Tuning an antibody Fv against a bacterial DUF3107 protein

The target is a small bacterial protein containing a DUF3107 domain. The antibody sits against its strands, around an arginine, a stretch bearing a proline and a lysine, and a neighbouring segment that runs through an acidic loop. All structures and binding outcomes here are computed, not measured.

Target sequence: MAKETEERERVVLGLKGGGGLPLKLSTADRTRLFDSLEKGDWIDLDDEDGPVRVNCSQVVYVRSESEEHRVGFGLG

Starting Fv: VH: EVKLVESGGGLVQPGGSLTLSCATSGFTFSDSSMYWVRQTPEKRLEWVAYIYDDGIFPYYSDAVKGRFTISRDNAKNTLFLQMSRLKSEDTAVYYCARLKGGALEYWGQGTSVTVSS VL: DVVMTQTPLSLPVSLGDQASISCRSSQSFLSAFPSSYFHWYLQKPGQSPKLLIYKVSNRASGVPDRFSGSGSGTDFTLKISRVEAEDLGVYFCSQKPNIYESTFGGGTKLEIK

Here is the predicted structure of the unmutated complex.
């Protein structure tokens, strides 16, 4: 069985008009998101919970947390 | 072992209120997005409400928006659905369900809600 | 809004038969996203729904390999290569058009003749 081995990072997109959109995105999608934010384009993201289309011109901030800091790698 | 147990269903008159609870165990509740999904007497499945793992970001189907409130208590591993202004169309078996990897992997046994005059 | 149309509504079979259930979505998501959030659930008599197939073709834990899912675009199929008595129940297709919605087909009742 193939498994997803890539960790996802928690991010919150701050939206114009208020409110936020919490996402858990792969590294690849976080990179695509950052690039799209500079251009203000629409982007399609594969969030852990489902697909999402974001109008990046309506995003006023991104706040992110490393999944590593929340879970830890405590076991050998 | 994952367990989800709904409670709080019953018979209520139109316009009434009811609060459902879902007690969970066997997984890290605070890391899981959760759903309420209902099954009508015609056996159709309809999503009702979704809540993100931190409890801050709820979403509702159009059928219940403004009347129902989903919430969670992560310290007690419990999900809630506060229902108000109930209509006959809200008659259903209500399930809580855990979202994992984009799918509803675990469902409770359901609790029955009947709205009739 | 996404509408999921299942056919047939009722599927009577003999034990050991192949069974095939179709589901059509009113919207295609394969060209827009790297993953398709299309799933199958089975509700056995007297039970709650259980995940059977996730993301088109992946069997959930404990699901025997006689179950297979396929599809693309708007058309998806669930196949059972040899129906057993424990497969009786109602099969629901499902698709998530976004993070918080979950839409369901009307169900297909698998019955033993």
């Amino acid at each position: 069985m193939a498994k997803e081995t890539e960790e996802r990072e928690r991010v919150v997109l701050g939206l114009k008009g208020g409110g936020g959109l919490p996402l858990k995105l792969s590294t690849a999608d976080r990179t695509r998101l950052f690039d799209s934010l500079e251009k203000g384009d629409w982007i399609d993201l594969d969030d852990e919970d489902g697909p999402v289309r974001v109008n990046c011109s309506q995003v006023v901030y991104v706040r992110s947390e490393s999944e590593e800091h929340r879970v830890g790698f405590g076991l050998g | 072992e994952v367990k989800l147990v709904e409670s709080g269903g019953g018979l209520v008159q139109p316009g009434g209120s009811l609060t459902l609870s879902c007690a969970t165990s066997g997984f890290t509740f605070s890391d899981s997005s959760m759903y309420w999904v209902r099954q009508t007497p015609e056996k159709r499945l309809e999503w009702v409400a979704y809540i993100y793992d931190d409890g801050i970001f709820p979403y509702y189907s159009d059928a219940v928006k403004g009347r129902f409130t989903i919430s969670r208590d992560n310290a007690k591993n419990t999900l809630f659905l506060q229902m108000s202004r109930l209509k006959s169309e809200d008659t259903a078996v209500y399930y809580c369900a855990r979202l994992k990897g984009g799918a509803l992997e675990y469902w409770g046994q359901g609790t029955s809600v009947t709205v009739s005059s | 809004d996404v509408v999921m149309t299942q056919t047939p509504l009722s599927l009577p079979v003999s034990l050991g038969d192949q069974a095939s259930i179709s589901c059509r979505s009113s919207q295609s998501f394969l060209s827009a996203f790297p993953s398709s959030y299309f799933h199958w659930y089975l509700q056995k008599p007297g039970q709650s729904p259980k995940l059977l197939i996730y993301k088109v073709s992946n069997r959930a834990s404990g699901v025997p390999d006689r179950f297979s899912g396929s599809g693309s675009g708007t058309d998806f199929t669930l196949k059972i290569s040899r129906v057993e008595a424990e497969d009786l129940g109602v099969y629901f297709c499902s698709q998530k058009p976004n993070i918080y919605e979950s839409t369901f087909g009307g169900g297909t009742k698998l019955e033993i003749k």

HC and LC are the antibody's heavy and light chains, and numbering is sequential along each chain. At the start, HC CDR-H1 and CDR-H2 meet target R10, P22 and K24, while both chains gather around target D44 to V52. Each round makes one swap in the working design, the best one so far.

We begin in CDR-H2, where HC Y52->L is predicted to hinder binding. The tyrosine lies against target P22 and K24, but the leucine variant cannot be docked with confidence, so its contacts are unknown. A flat ring may cover the proline and the lysine's aliphatic stem better than a branched chain can. The tyrosine stays.

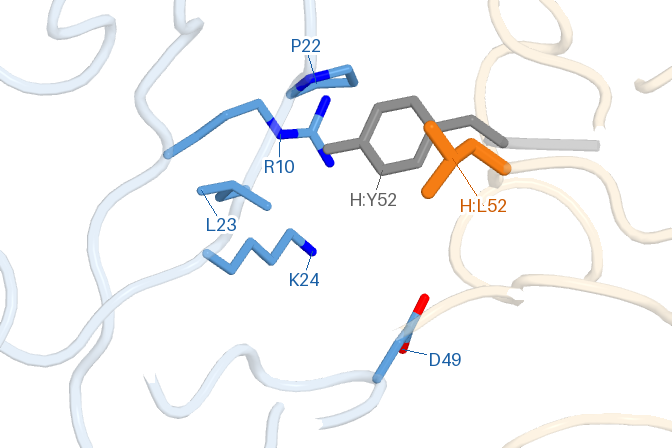
HC Y52->L near target P22, L23 and K24, with the old side chain gray, the new one orange and target residues blue. Here and below, any dashes link polar atoms that lie close in one sampled model; some don't hold up in repeat predictions, and the text doesn't count them.

The HC I56->R variant, also in CDR-H2, is predicted to bind more strongly than the working design. Isoleucine makes no lasting contact, whereas arginine reaches target E65 and forms a salt bridge. That pairing plausibly outweighs the like charges now nearby, target R63 beside the arginine and target E67 beside HC D31. LC F33 also settles against target D46. The swap is carried forward.

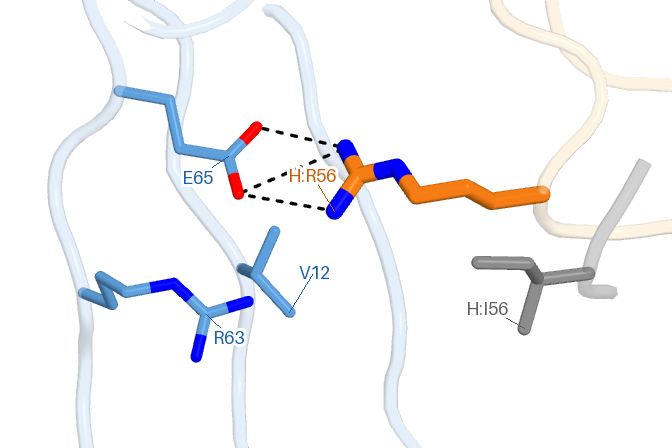
HC I56->R with target V12, R63 and E65.

In CDR-L3, LC N98->L probably leaves the antibody binding less tightly. Asparagine only grazes target G50 and P51, and leucine grazes just P51, while LC I99 gains packing on target D49. These small shifts do not explain the loss. We keep the asparagine.

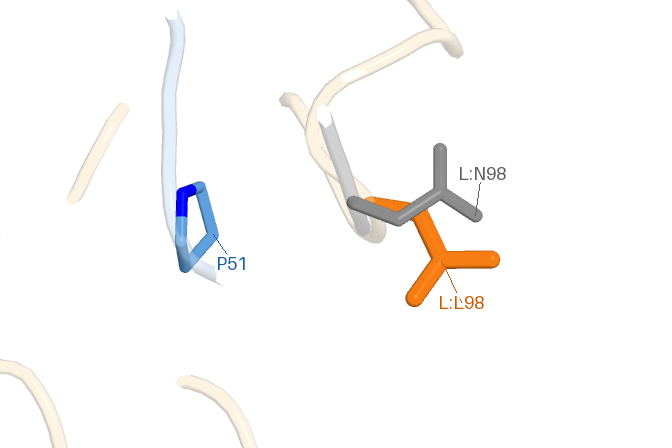
LC N98->L beside target P51.

HC Y59->W, in CDR-H2, is predicted to be binding-neutral. Neither ring holds a contact with the target, so the extra surface seems to have nothing to cover. LC F33 comes away from target D46 at no evident cost. The working design is unchanged.

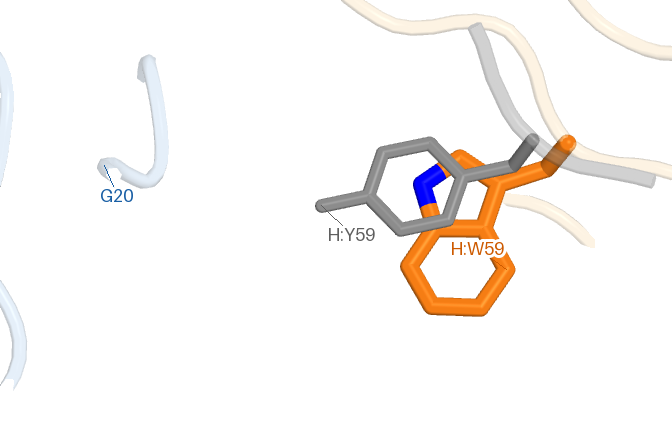
HC Y59->W with target G20.

With HC D53->Q in CDR-H2, the modelled binding is weaker than the working design's. The aspartate forms salt bridges with a basic cluster, target R10, K24 and R70, while glutamine manages only a hydrogen bond to K24. HC D54 takes up a salt bridge with R10, but HC R56 also ends up near that positive charge. A neutral amide seems a poor substitute for the carboxylate, which stays.

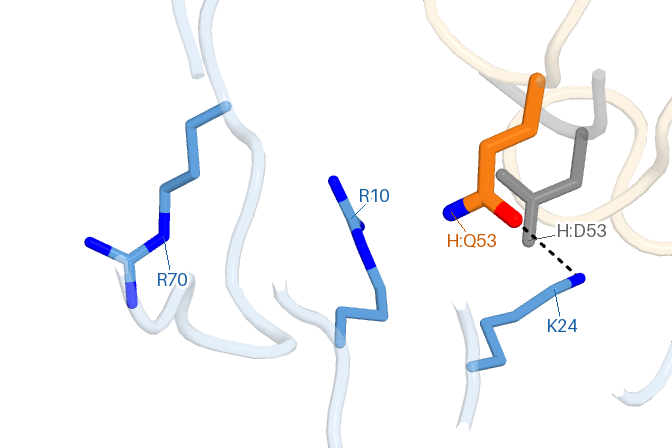
HC D53->Q with target R10, K24 and R70.

HC F57->L, further along the same loop, probably tightens binding. Phenylalanine rests on target G20 and P22, and leucine on P22 alone. However, HC R56 now packs against P22 as well and is no longer close to target R63, while LC F33 leaves target D46. The smaller side chain may let the neighbouring arginine sit more comfortably. Leucine joins the working design.

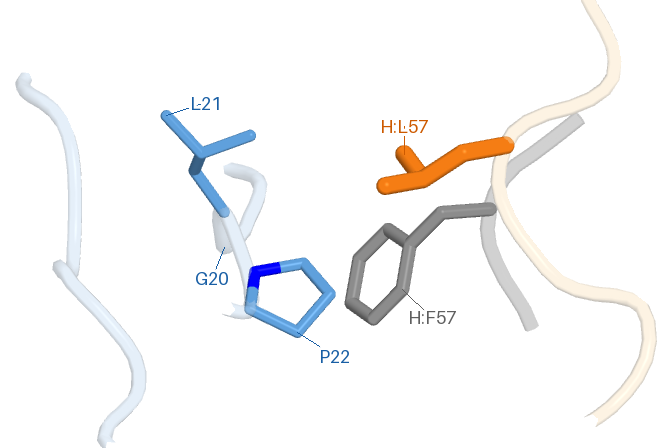
HC F57->L with target G20, L21 and P22.

HC Y50->M, in CDR-H2, is predicted to hinder binding severely. The tyrosine hydrogen-bonds to target D49, a job methionine's side chain cannot take over. No reliable placement emerges for the variant, so we cannot separate the loss of the hydroxyl from the loss of the ring. Tyrosine is retained.

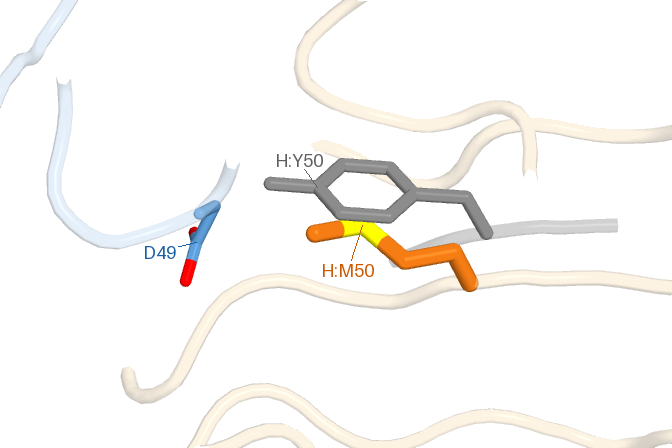
HC Y50->M with target D49.

The HC R56->Y variant is expected to bind far less strongly than the working design. Tyrosine keeps the packing on target P22, hydrogen-bonds to the backbone of G20 and avoids arginine's closeness to R70, but it gives up the E65 salt bridge. HC Y52 also loses target K24, and LC I99 its backbone hydrogen bond with target P51. Since both isoleucine and tyrosine fare worse, the charge probably matters here. Arginine stays.

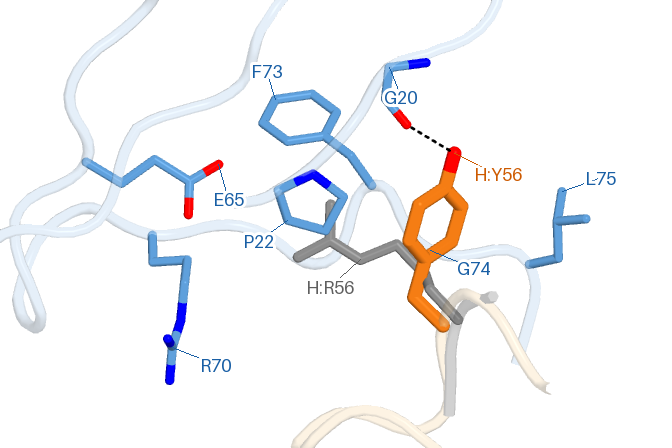
HC R56->Y with target G20, P22, E65 and R70.

HC D53->G probably leaves binding much weaker. The salt bridges to target R10, K24 and R70 give way to no stable contact at all. LC I99 loses its backbone bond with target P51, and LC F33 returning to target D46 does not compensate. Together with the glutamine result, this suggests that the basic cluster needs a negative partner, so we keep aspartate.

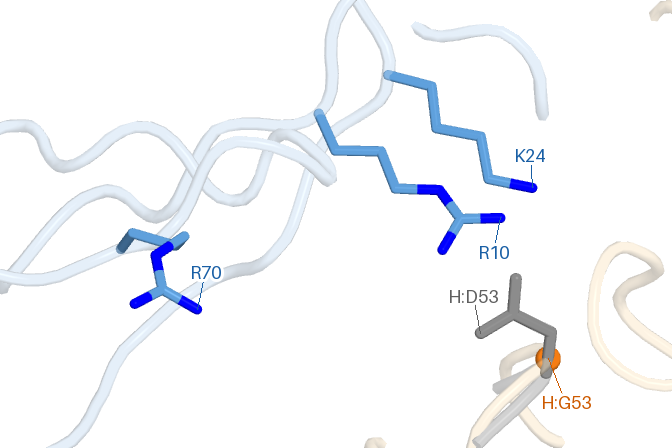
HC D53->G with target R10, K24 and R70.

In CDR-H3, HC L99->R is predicted to hinder binding badly. Leucine simply packs against target D49. Arginine looks better on paper, packing on E48 and D49, forming a salt bridge with D49 and hydrogen-bonding to the E48 backbone, and LC F33 and LC I99 gain packing too. But HC G102 loses its backbone-to-backbone hydrogen bond with target E48. The longer, charged side chain may disturb the fit of the two loops, or be costly to bury. Leucine stays.

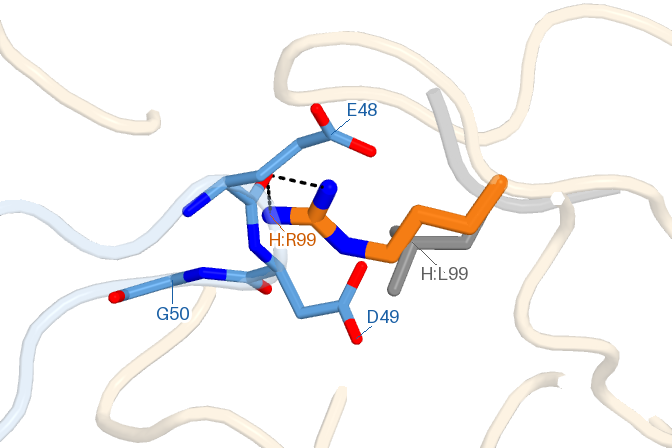
HC L99->R with target E48, D49 and G50.

The LC Y37->H variant, in CDR-L1, is predicted to bind about as strongly as the working design. Histidine preserves the hydrogen bond to target D46 and the packing on G50 and P51. It no longer packs on D46, but LC F33 now does. A smaller polar ring apparently suffices, though with no gain the tyrosine remains.

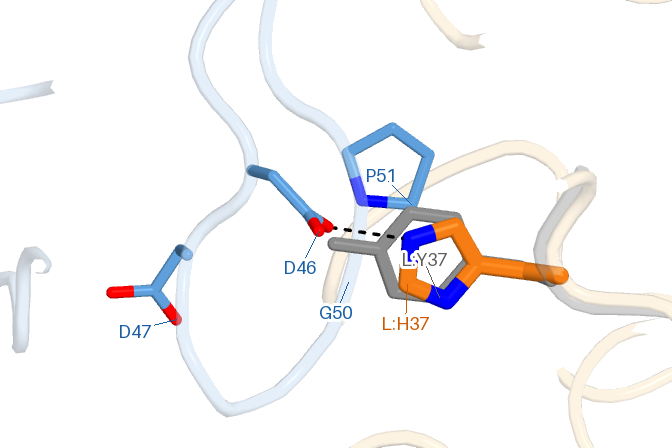
LC Y37->H with target D46, G50 and P51.

LC Y37->W probably leaves binding about as tight as before. Tryptophan keeps tyrosine's contacts with target D46, G50 and P51 and spreads onto E48 and D49, while HC D31 moves away from target E67. The wider footprint brings no evident benefit. All three rings hydrogen-bond to D46 and cover G50 and P51, which may be all this position needs. We stay with tyrosine.

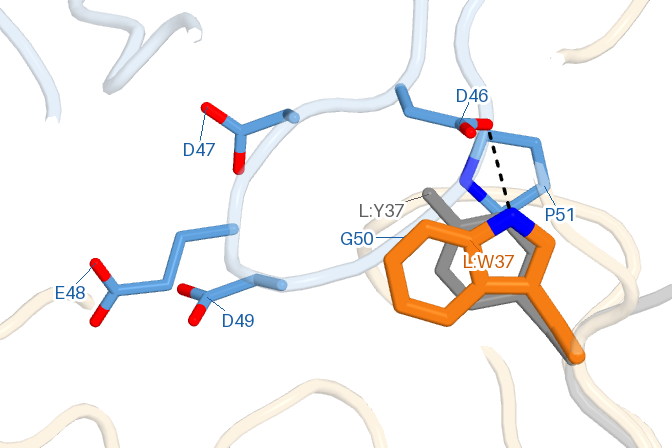
LC Y37->W with target D46 and the stretch from E48 to P51.

Back in CDR-H3, HC G101->M comes out binding-neutral in the prediction. Glycine just brushes target E48, whereas methionine reaches A2 and E4 near the target's N-terminus, and LC Y37 loses its packing on target D46. Touching a chain end that may well be mobile could be worth little. The swap is not kept.

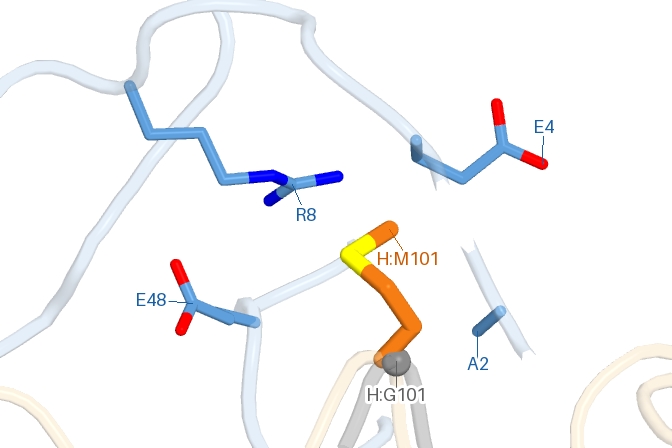
HC G101->M with target A2, E4 and E48.

The LC I99->K variant, in CDR-L3, is expected to bind more strongly than the working design. Isoleucine packs on target D47, G50 and V52. Lysine keeps the V52 contact and the backbone bond with P51, packs on L23, hydrogen-bonds to the P22 backbone and forms salt bridges with D47 and D49. HC Y50 also gains packing on target D49. Lysine seems to suit both faces of this spot, with a greasy stem for the hydrophobic residues and a charged tip for the acids. It is carried forward.

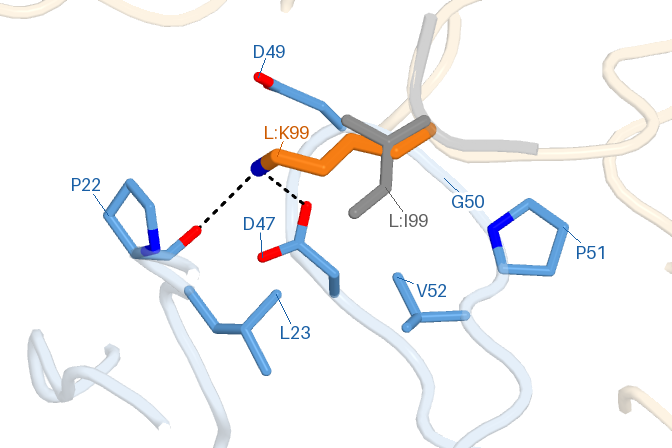
LC I99->K with target P22, L23, D47, D49, P51 and V52.

Nearby, LC P97->L probably leaves the antibody binding just as tightly. Both residues merely skim target P51. New hydrogen bonds appear from HC G101 to the target E48 backbone and from LC K96 to the D49 backbone, but they yield no net improvement. Proline stays.

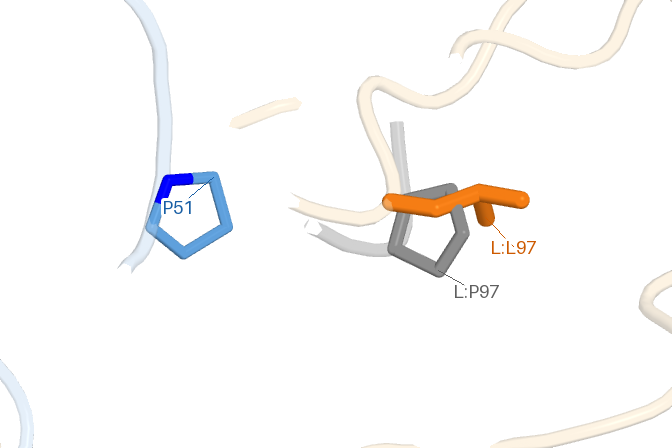
LC P97->L beside target P51.

The framework swap LC Y54->F is predicted to make no real difference to binding. Tyrosine has only a glancing contact with target K3, and phenylalanine packs on M1 and A2. The hydroxyl appears dispensable, and contact with the N-terminus again seems to add little. The working design stands.

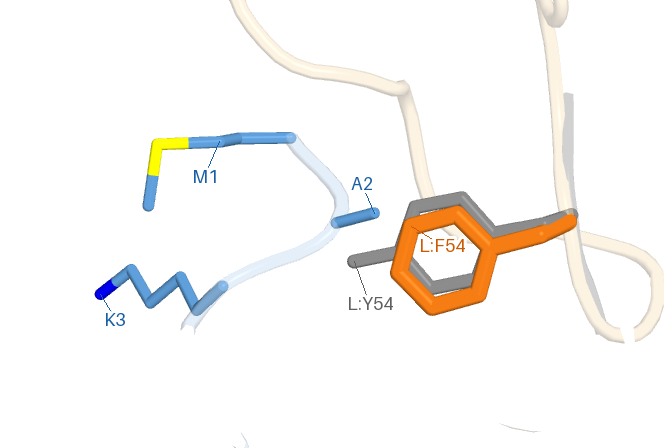
LC Y54->F with target M1, A2 and K3.

For LC F29->Y, in CDR-L1, the computed binding is on a par with the working design's. Phenylalanine packs on target R53, while tyrosine has no persistent contact. Meanwhile LC P34 picks up packing on target D46, and LC Y37 a hydrogen bond to the target D47 backbone. These may offset the loss, or the R53 contact may be minor. Phenylalanine is kept.

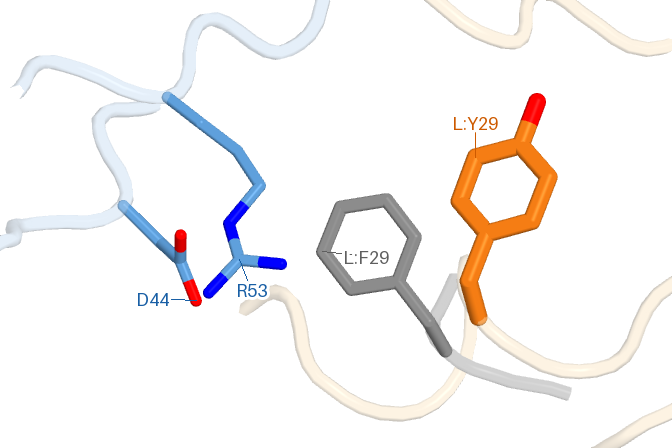
LC F29->Y with target D44 and R53.

HC Y52->W probably leaves binding much the same. Tryptophan still covers target P22 and K24 and extends to L23 and D49. LC F33 gains packing on target V52, while LC K99 trades its salt bridge with target D49 for packing on D49 and G50. Set beside leucine, this suggests that an aromatic ring matters here more than its exact size. Tyrosine stays.

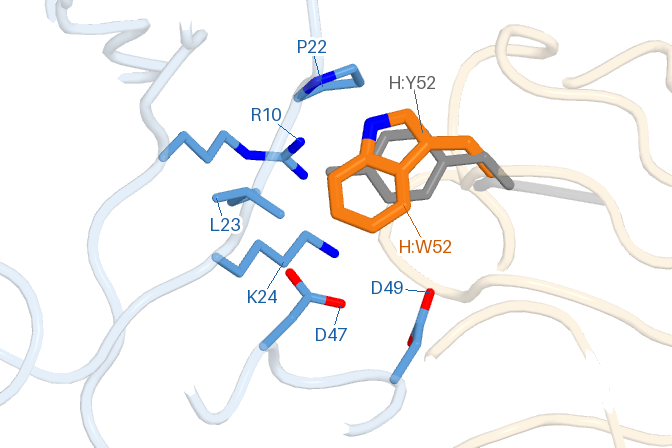
HC Y52->W with target P22, L23, K24 and D49.

The best design overall carries HC I56->R/F57->L and LC I99->K. It is predicted to bind far better than the starting Fv, though confidence in the modelled interface is only moderate.

Final Fv: VH: EVKLVESGGGLVQPGGSLTLSCATSGFTFSDSSMYWVRQTPEKRLEWVAYIYDDGRLPYYSDAVKGRFTISRDNAKNTLFLQMSRLKSEDTAVYYCARLKGGALEYWGQGTSVTVSS VL: DVVMTQTPLSLPVSLGDQASISCRSSQSFLSAFPSSYFHWYLQKPGQSPKLLIYKVSNRASGVPDRFSGSGSGTDFTLKISRVEAEDLGVYFCSQKPNKYESTFGGGTKLEIK

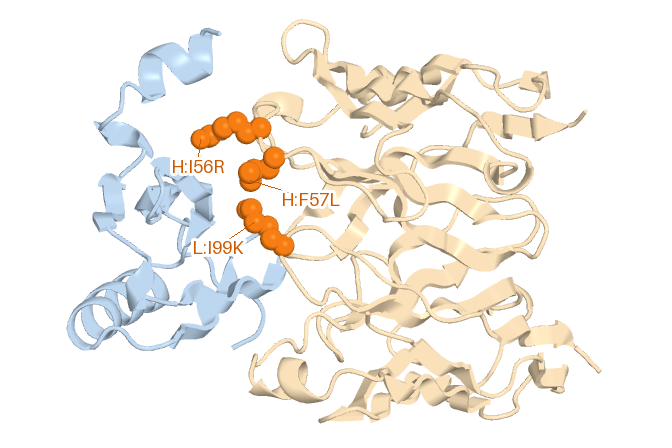
The whole final complex, with the target pale blue, the antibody pale orange and the side chains that differ from the start as orange spheres.

For this target, the predictions favor well-placed complementary charges: aspartate at HC 53 for target R10 and K24, arginine at HC 56 for target E65, and lysine at LC 99, lying along target L23 and V52 and reaching D47 and D49. Around target P22 they favor an aromatic ring at HC 52 and leucine over phenylalanine at HC 57. The target's acidic loop is best met by tyrosine at HC 50 and leucine at HC 99, both at D49, with the HC G102 backbone bonded to E48. LC 37 accepts any of the tested rings, each of which hydrogen-bonds to target D46.

The predictions argue against removing the charge at HC 53 or HC 56, replacing the ring at HC 50 or HC 52 with a nonaromatic chain, and putting leucine at LC 98. They also warn against arginine at HC 99, where a new salt bridge comes with a lost backbone bond. Extra bulk at HC 59 or LC 97, or extra contact with the target's N-terminus, brings no predicted gain.